The binder covered a patch of a YCII-related domain-containing protein from the fungal order Hypocreales. Much of this surface was helical, with leucines and alanines lying among polar and charged side chains. Beside it were a strand bearing a tyrosine and some neighbouring loops.

Target sequence: MDSEWLVIIQDRKDAGEKRTTSLNGHLAGMAKDPKDLWVLGGYCVAEHGKGNDTKLTGSALIARAPSKDIVEARIKNDSFYKDGVWDPETLMILPYVSTIRQPL

Starting sequence of the 90-residue minibinder: SLALQQLAIGLINAPKKEVPDVGKLARRQLPYIPSEKDREILKDVIKYALKYSKEAKKGRLSKKSKKEILKAIAKYDPKLAKQVKKKVLN

Predicted complex (target, then binder):
Amino acid sequence: MDSEWLVIIQDRKDAGEKRTTSLNGHLAGMAKDPKDLWVLGGYCVAEHGKGNDTKLTGSALIARAPSKDIVEARIKNDSFYKDGVWDPETLMILPYVSTIRQPL
Amino acid sequence: SLALQQLAIGLINAPKKEVPDVGKLARRQLPYIPSEKDREILKDVIKYALKYSKEAKKGRLSKKSKKEILKAIAKYDPKLAKQVKKKVLN
Repeated sequence: MDSEWLVIIQDRKDAGEKRTTSLNGHLAGMAKDPKDLWVLGGYCVAEHGKGNDTKLTGSALIARAPSKDIVEARIKNDSFYKDGVWDPETLMILPYVSTIRQPL
Repeated sequence: SLALQQLAIGLINAPKKEVPDVGKLARRQLPYIPSEKDREILKDVIKYALKYSKEAKKGRLSKKSKKEILKAIAKYDPKLAKQVKKKVLN
């Protein structure tokens, strides 16, 4: 039985254009992952209300996996981690239980 | 939206061999996009990225192909097209 894991990681302050240049690899990797691995994925932002000028500051995801180690290995293999977009010192992988999930 | 912006950037900048995978991921997001306008933009971006990736000779979409996709976006959302342009034609 898979458990859920909340992943929070911030971008490096010096990530610069790396998030843009690594984005296709990040998305391609997620497309190849098992369909049920990523329950939720999204970006952290510096503030709301900026529309398309929004500054991205990190990522938050929910994974389904049998163990934390599987999630950690996948995060460390992601293009954002390998290419220096994500700050390894800020990685949090928290055991998680979803209580509300609403359709659009 | 930001989600649409990032998916568009990822598709347009992808190596041609990755475009089918990224397109499949992007298409799976369509049911979760509430705006009809944003859904139409994403459908167009996926369609044209796939089309131009098949025609790409250098392993990535050409500058001309990227500009055509940006024109398709601008038809619906000029501000989004401007932001995507900064990230794909720099």

All structures and binding effects described here were predicted by computation, and none was measured.

At the start, the binder's helix 1 lay across target L23, L27, Y43 and the loop from N52 to L56. Helix 2 followed the target's helical stretch from N24 to K32, and helix 5 reached target E17, T20, N52 and D53. Each step made one mutation in the parent sequence, meaning the best design up to that point.

## Step 1: Y32F

Binder Y32, in a loop, rested against target L104. Y32F removed its hydroxyl group, and predicted binding was essentially unchanged. The phenylalanine ring met L104 as the tyrosine had, which suggested that the hydroxyl added little to this contact. The parent sequence kept Y32.

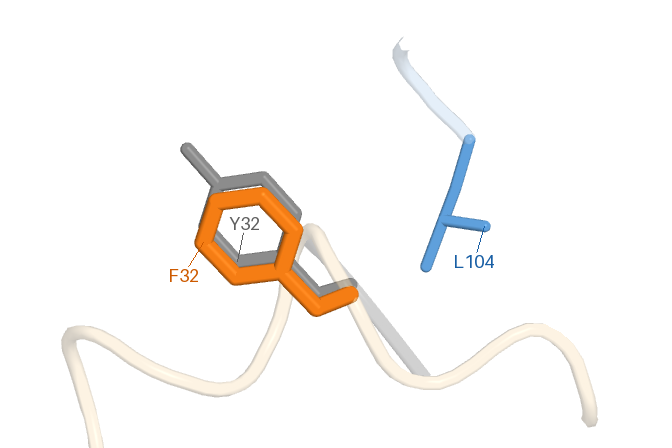
Y32F beside target L104, with the old side chain in gray, the new one in orange and the target in blue. In every panel, a dashed line is a polar contact in that particular model; the text follows the consensus of the predictions, so the two can differ.

## Step 2: L2N

L2N put a small polar amide in place of a helix 1 leucine that packed against target T54 and L56. The modelled interaction became much weaker, and L2 was retained. The asparagine lay against target Y43, with a backbone hydrogen bond to it, while binder Q5 lost its hydrogen bond to the backbone of target N52. The new polar contact probably could not replace the leucine's nonpolar packing on the loop.

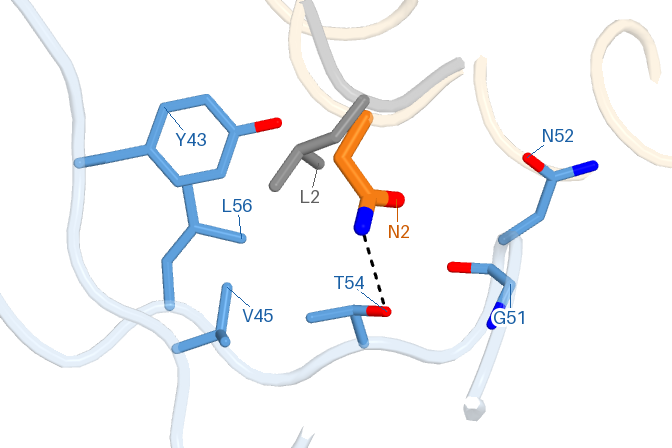
L2N with target Y43, N52, T54 and L56.

## Step 3: N13D

Binder N13, in helix 1, only grazed target T20 and N24. N13D preserved its shape while adding a negative charge. Predicted affinity was far lower, and the mutation was discarded. D13 made a backbone hydrogen bond to N24, and binder E18 exchanged its hydrogen bond to N24 for a salt bridge with target K32. One plausible cost was partly shielding a carboxylate from water without giving it a positive partner.

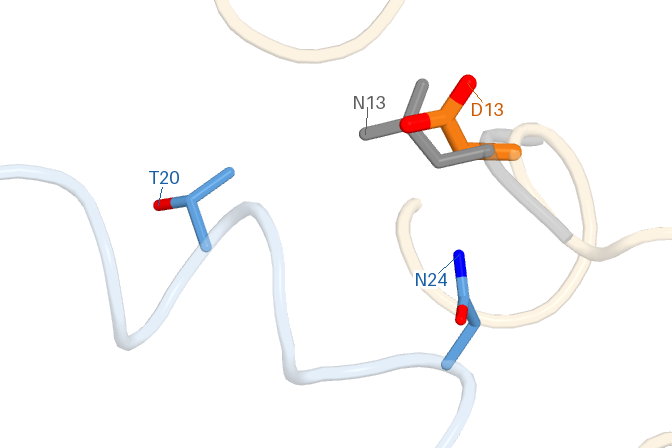
N13D near target T20 and N24.

## Step 4: R28Q

R28Q neutralized a helix 2 arginine that brushed target M30 and A31. The variant was about as good a predicted binder as the parent sequence, which stayed as it was. The glutamine made no lasting contact with the target, so the arginine's charge and reach had apparently mattered little.

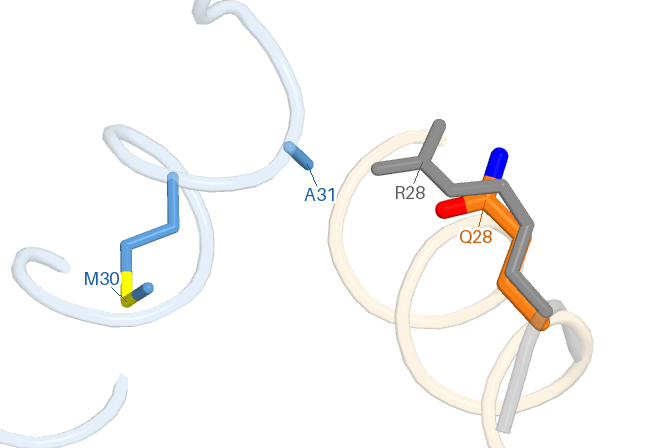
R28Q alongside target M30 and A31.

## Step 5: Q83M

In helix 5, binder Q83 leaned on target N52 and hydrogen-bonded to D53. Q83M replaced its amide with a thioether. Predicted binding was improved, and the mutation entered the parent sequence. Methionine kept the packing on N52 and gave up the bond to D53. Exposed hydrogen bonds compete with water and often yield little, so a flexible nonpolar side chain may have been the cheaper way to cover this loop.

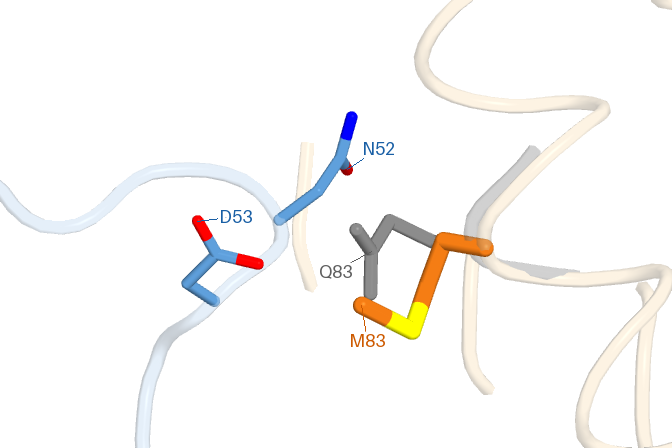
Q83M next to target N52 and D53.

## Step 6: M83R

M83R placed a positive charge at the same position, where methionine touched target N52. Predicted affinity was lower, so M83 remained. Arginine packed on N52, hydrogen-bonded to its backbone and formed a salt bridge with target D53, and binder L2 gained contact with target Y43. Both polar residues tried here engaged D53, yet both trailed methionine, perhaps because those bonds did not repay the cost of shedding water and fixing a long side chain in place.

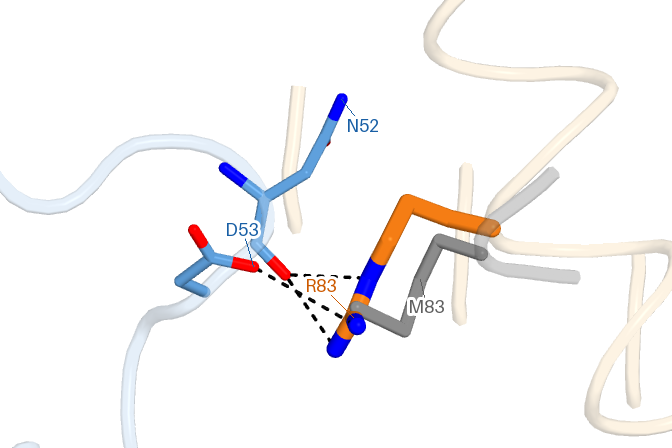
M83R with target N52 and D53.

## Step 7: A14Q

Binder A14, in the loop after helix 1, made only slight contact with target N24. With the longer, polar side chain of A14Q, the modelled interaction grew stronger, and the mutation was carried forward. Glutamine packed against N24 and hydrogen-bonded to its backbone, probably helped by a reach that alanine lacked. Helix 2 adjusted too: binder E18 gained a salt bridge with target K32 and binder L25 met target M30, while binder D21 lost its packing on K32.

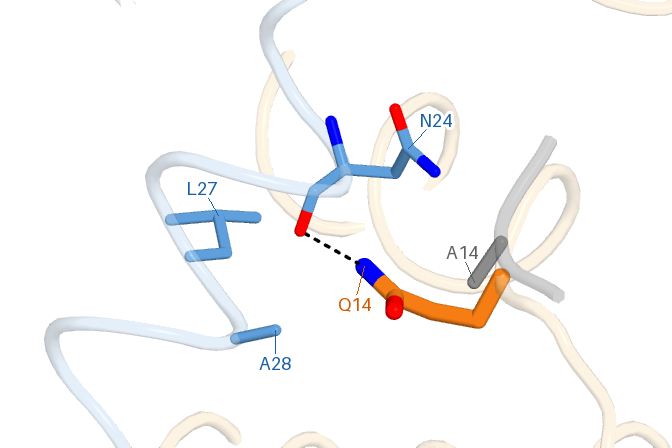
A14Q beside target N24, L27 and A28.

## Step 8: R60A

R60A cut back a binder loop arginine that lay at the very edge of contact with target N24. Predicted affinity stayed about the same, and the parent sequence kept R60. Alanine had no persistent partner on the target. As at position 28, a glancing arginine seemed to be dispensable.

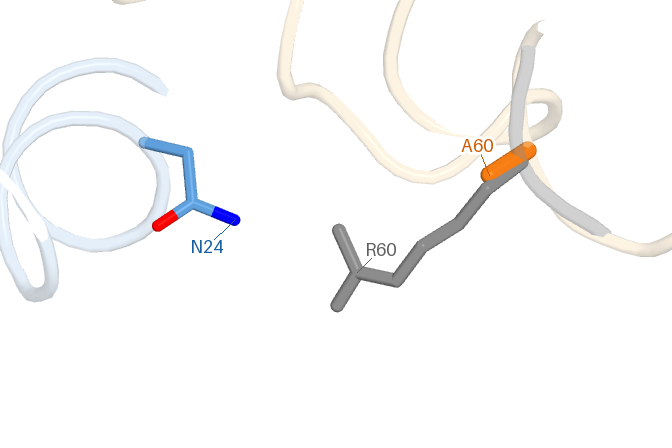
R60A and target N24.

## Step 9: Q14D

Q14D substituted a shorter, acidic residue for the glutamine that packed on target N24 and bonded to its backbone. Predicted binding was greatly reduced, and Q14 stayed. Aspartate still touched N24 and hydrogen-bonded to it, but no longer to its backbone. Binder L25 lost target M30, and binder D21 regained target K32. A glutamine amide can donate a hydrogen bond to a backbone carbonyl and a carboxylate cannot, which, together with the added charge, may have accounted for the loss.

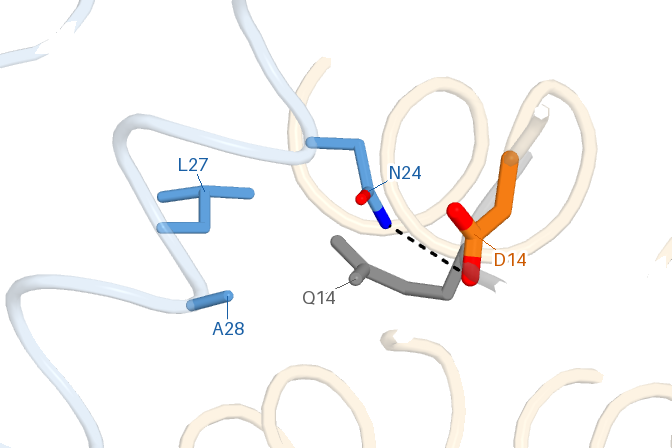
Q14D with target N24, L27 and A28.

## Step 10: L7F

By this stage binder L7, in helix 1, touched target L27 only lightly. L7F enlarged it to an aromatic ring. The result was a better predicted binder and became the parent sequence. F7 packed against L27, binder L25 gave up its own contact with that residue, and binder L2 gained target Y43. The larger side chain probably covered the target's leucine more effectively, burying nonpolar surface that would otherwise face water.

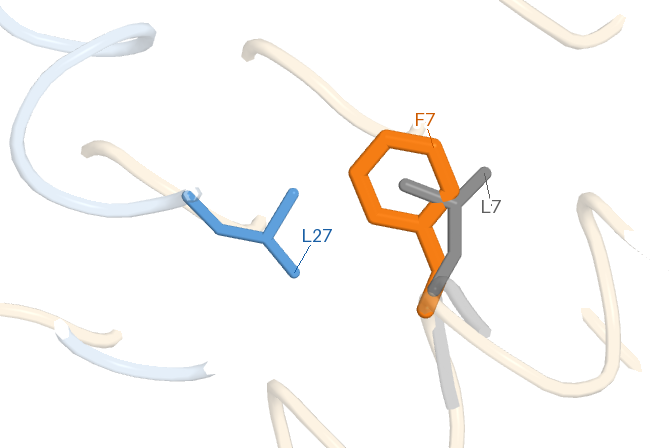
L7F next to target L27.

## Step 11: Q14E

Binder Q14 still lay against target N24 and bonded to its backbone when Q14E turned its amide into a carboxylate. The modelled interaction weakened sharply, and the mutation was dropped. Glutamate kept the packing but lost the hydrogen bond. Since it matched glutamine in length, short reach alone could not explain why both acids fared badly here. Negative charge and the missing donor were the likelier causes.

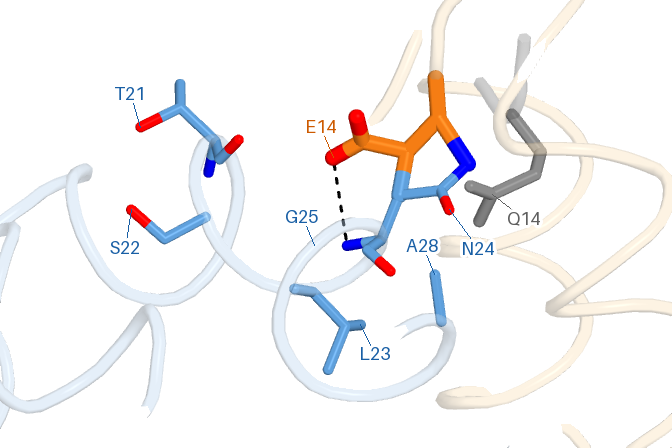
Q14E beside target residues T21 to G25 and A28.

## Step 12: E18R

In helix 2, binder E18 rested on target A28 and formed a salt bridge with K32. E18R reversed its charge and gave a poorer predicted binder, so E18 was kept. Arginine maintained the contact with A28 but brought a positive group close to K32. Replacing attraction with repulsion was the most likely reason for the decline.

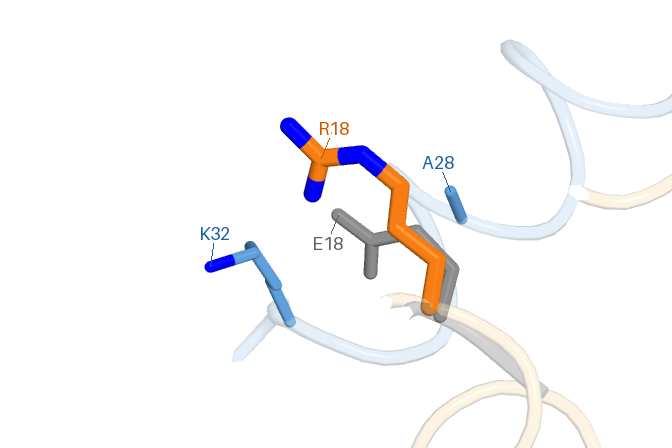
E18R with target A28 and K32.

## Step 13: Q6M

Binder Q6, in helix 1, packed against target L23 and Y43. Q6M offered a nonpolar side chain of similar length. Predicted affinity was much lower, and the parent sequence was left alone. The variant could not be placed reliably on the target, so no contacts were available to explain the result. The amide may have been needed here, even though the same substitution had helped at position 83.

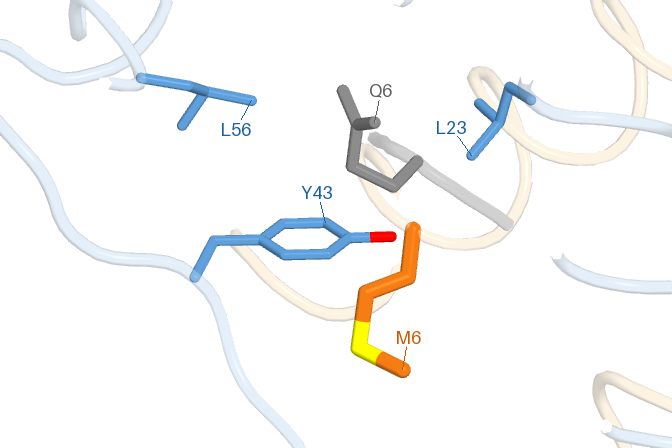
Q6M laid onto the earlier design's pose, with target L23, Y43 and L56.

## Step 14: V19A

V19A shortened a helix 2 valine that had no stable contact with the target. Predicted binding was reduced, and V19 was retained. Alanine did not engage the target either, so interface contacts offered no explanation. The valine may have supported the binder's own fold or the placement of helix 2.

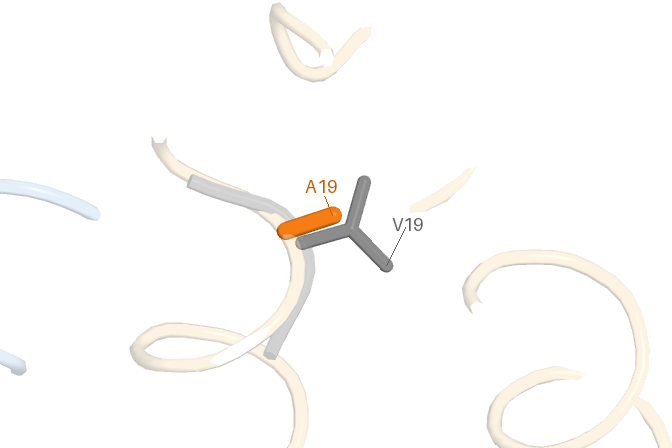
V19A, with no target residue close enough to be drawn.

## Step 15: V22F

Binder V22, also in helix 2, sat against target L27 and A28. V22F introduced a much bulkier side chain. This was a far poorer predicted binder and was not carried forward. No dependable bound arrangement emerged, leaving the cause uncertain. Valine already made close contact, unlike the leucine replaced at position 7, so there may have been no room for a ring.

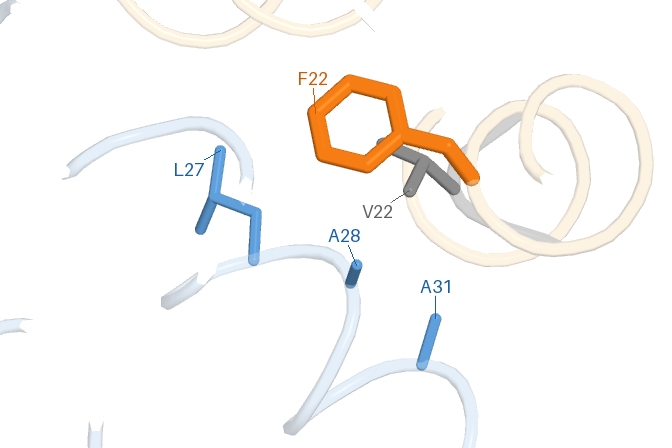
V22F near target L27, A28 and A31.

## Step 16: Q6N

Q6N kept the amide of the helix 1 glutamine lying on target L23 and Y43, but shortened its side chain by one methylene. The modelled interaction got weaker, and Q6 stayed. Asparagine touched both residues and added a hydrogen bond to Y43, so the contacts did not readily explain the loss. Taken with the larger drop for methionine, the result suggested that this site preferred an amide at glutamine's length.

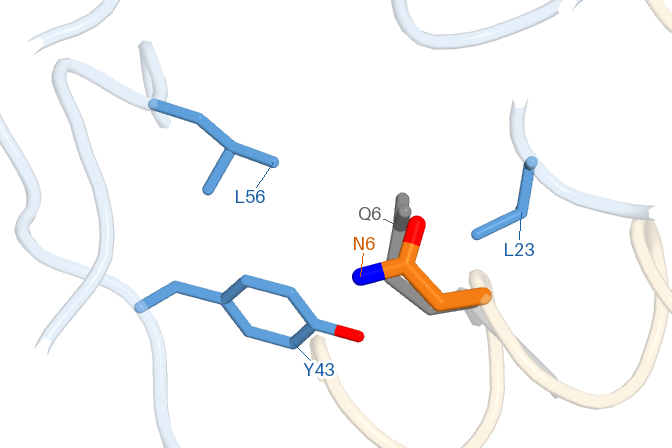
Q6N with target L23, Y43 and L56.

## The final design

The best design carried Q83M, A14Q and L7F. Its predicted affinity was far higher than that of the starting design, and its interface was modelled with confidence.

Final sequence: SLALQQFAIGLINQPKKEVPDVGKLARRQLPYIPSEKDREILKDVIKYALKYSKEAKKGRLSKKSKKEILKAIAKYDPKLAKMVKKKVLN

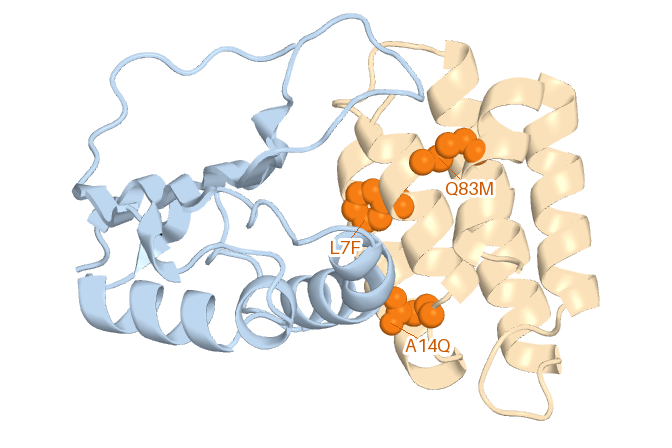
The whole final complex, with the target in pale blue, the binder in pale orange and the side chains that differ from the start as orange spheres.

## What the predictions favored

The predictions favored nonpolar side chains sized to the target's hydrophobic surface. In the final model, binder L2 covered target Y43 and L56, binder F7 covered target L27, and binder V22 fitted against target L27 and A28. On the target's N52 loop, methionine at binder position 83 was preferred to glutamine or arginine, despite their extra polar bonds. Binder I9 on target L23 and binder L25 on target M30 and A31 extended the packing, though neither was varied.

The favored polar residues were just as particular: glutamine at binder position 6 against target L23 and Y43, glutamine at 14 to reach the backbone of target N24, and glutamate at 18 opposite target K32. Binder D21 and K87 formed further salt bridges, with target K32 and E17 respectively, but went untested.

The predictions argued most strongly against acids at binder positions 13 and 14, asparagine at 2, methionine at 6 and a bulky ring at 22. They also disfavored arginine at 18 or 83, and shortening Q6 or V19. The hydroxyl of binder Y32 and the arginines at 28 and 60 could each be given up with little change in predicted binding.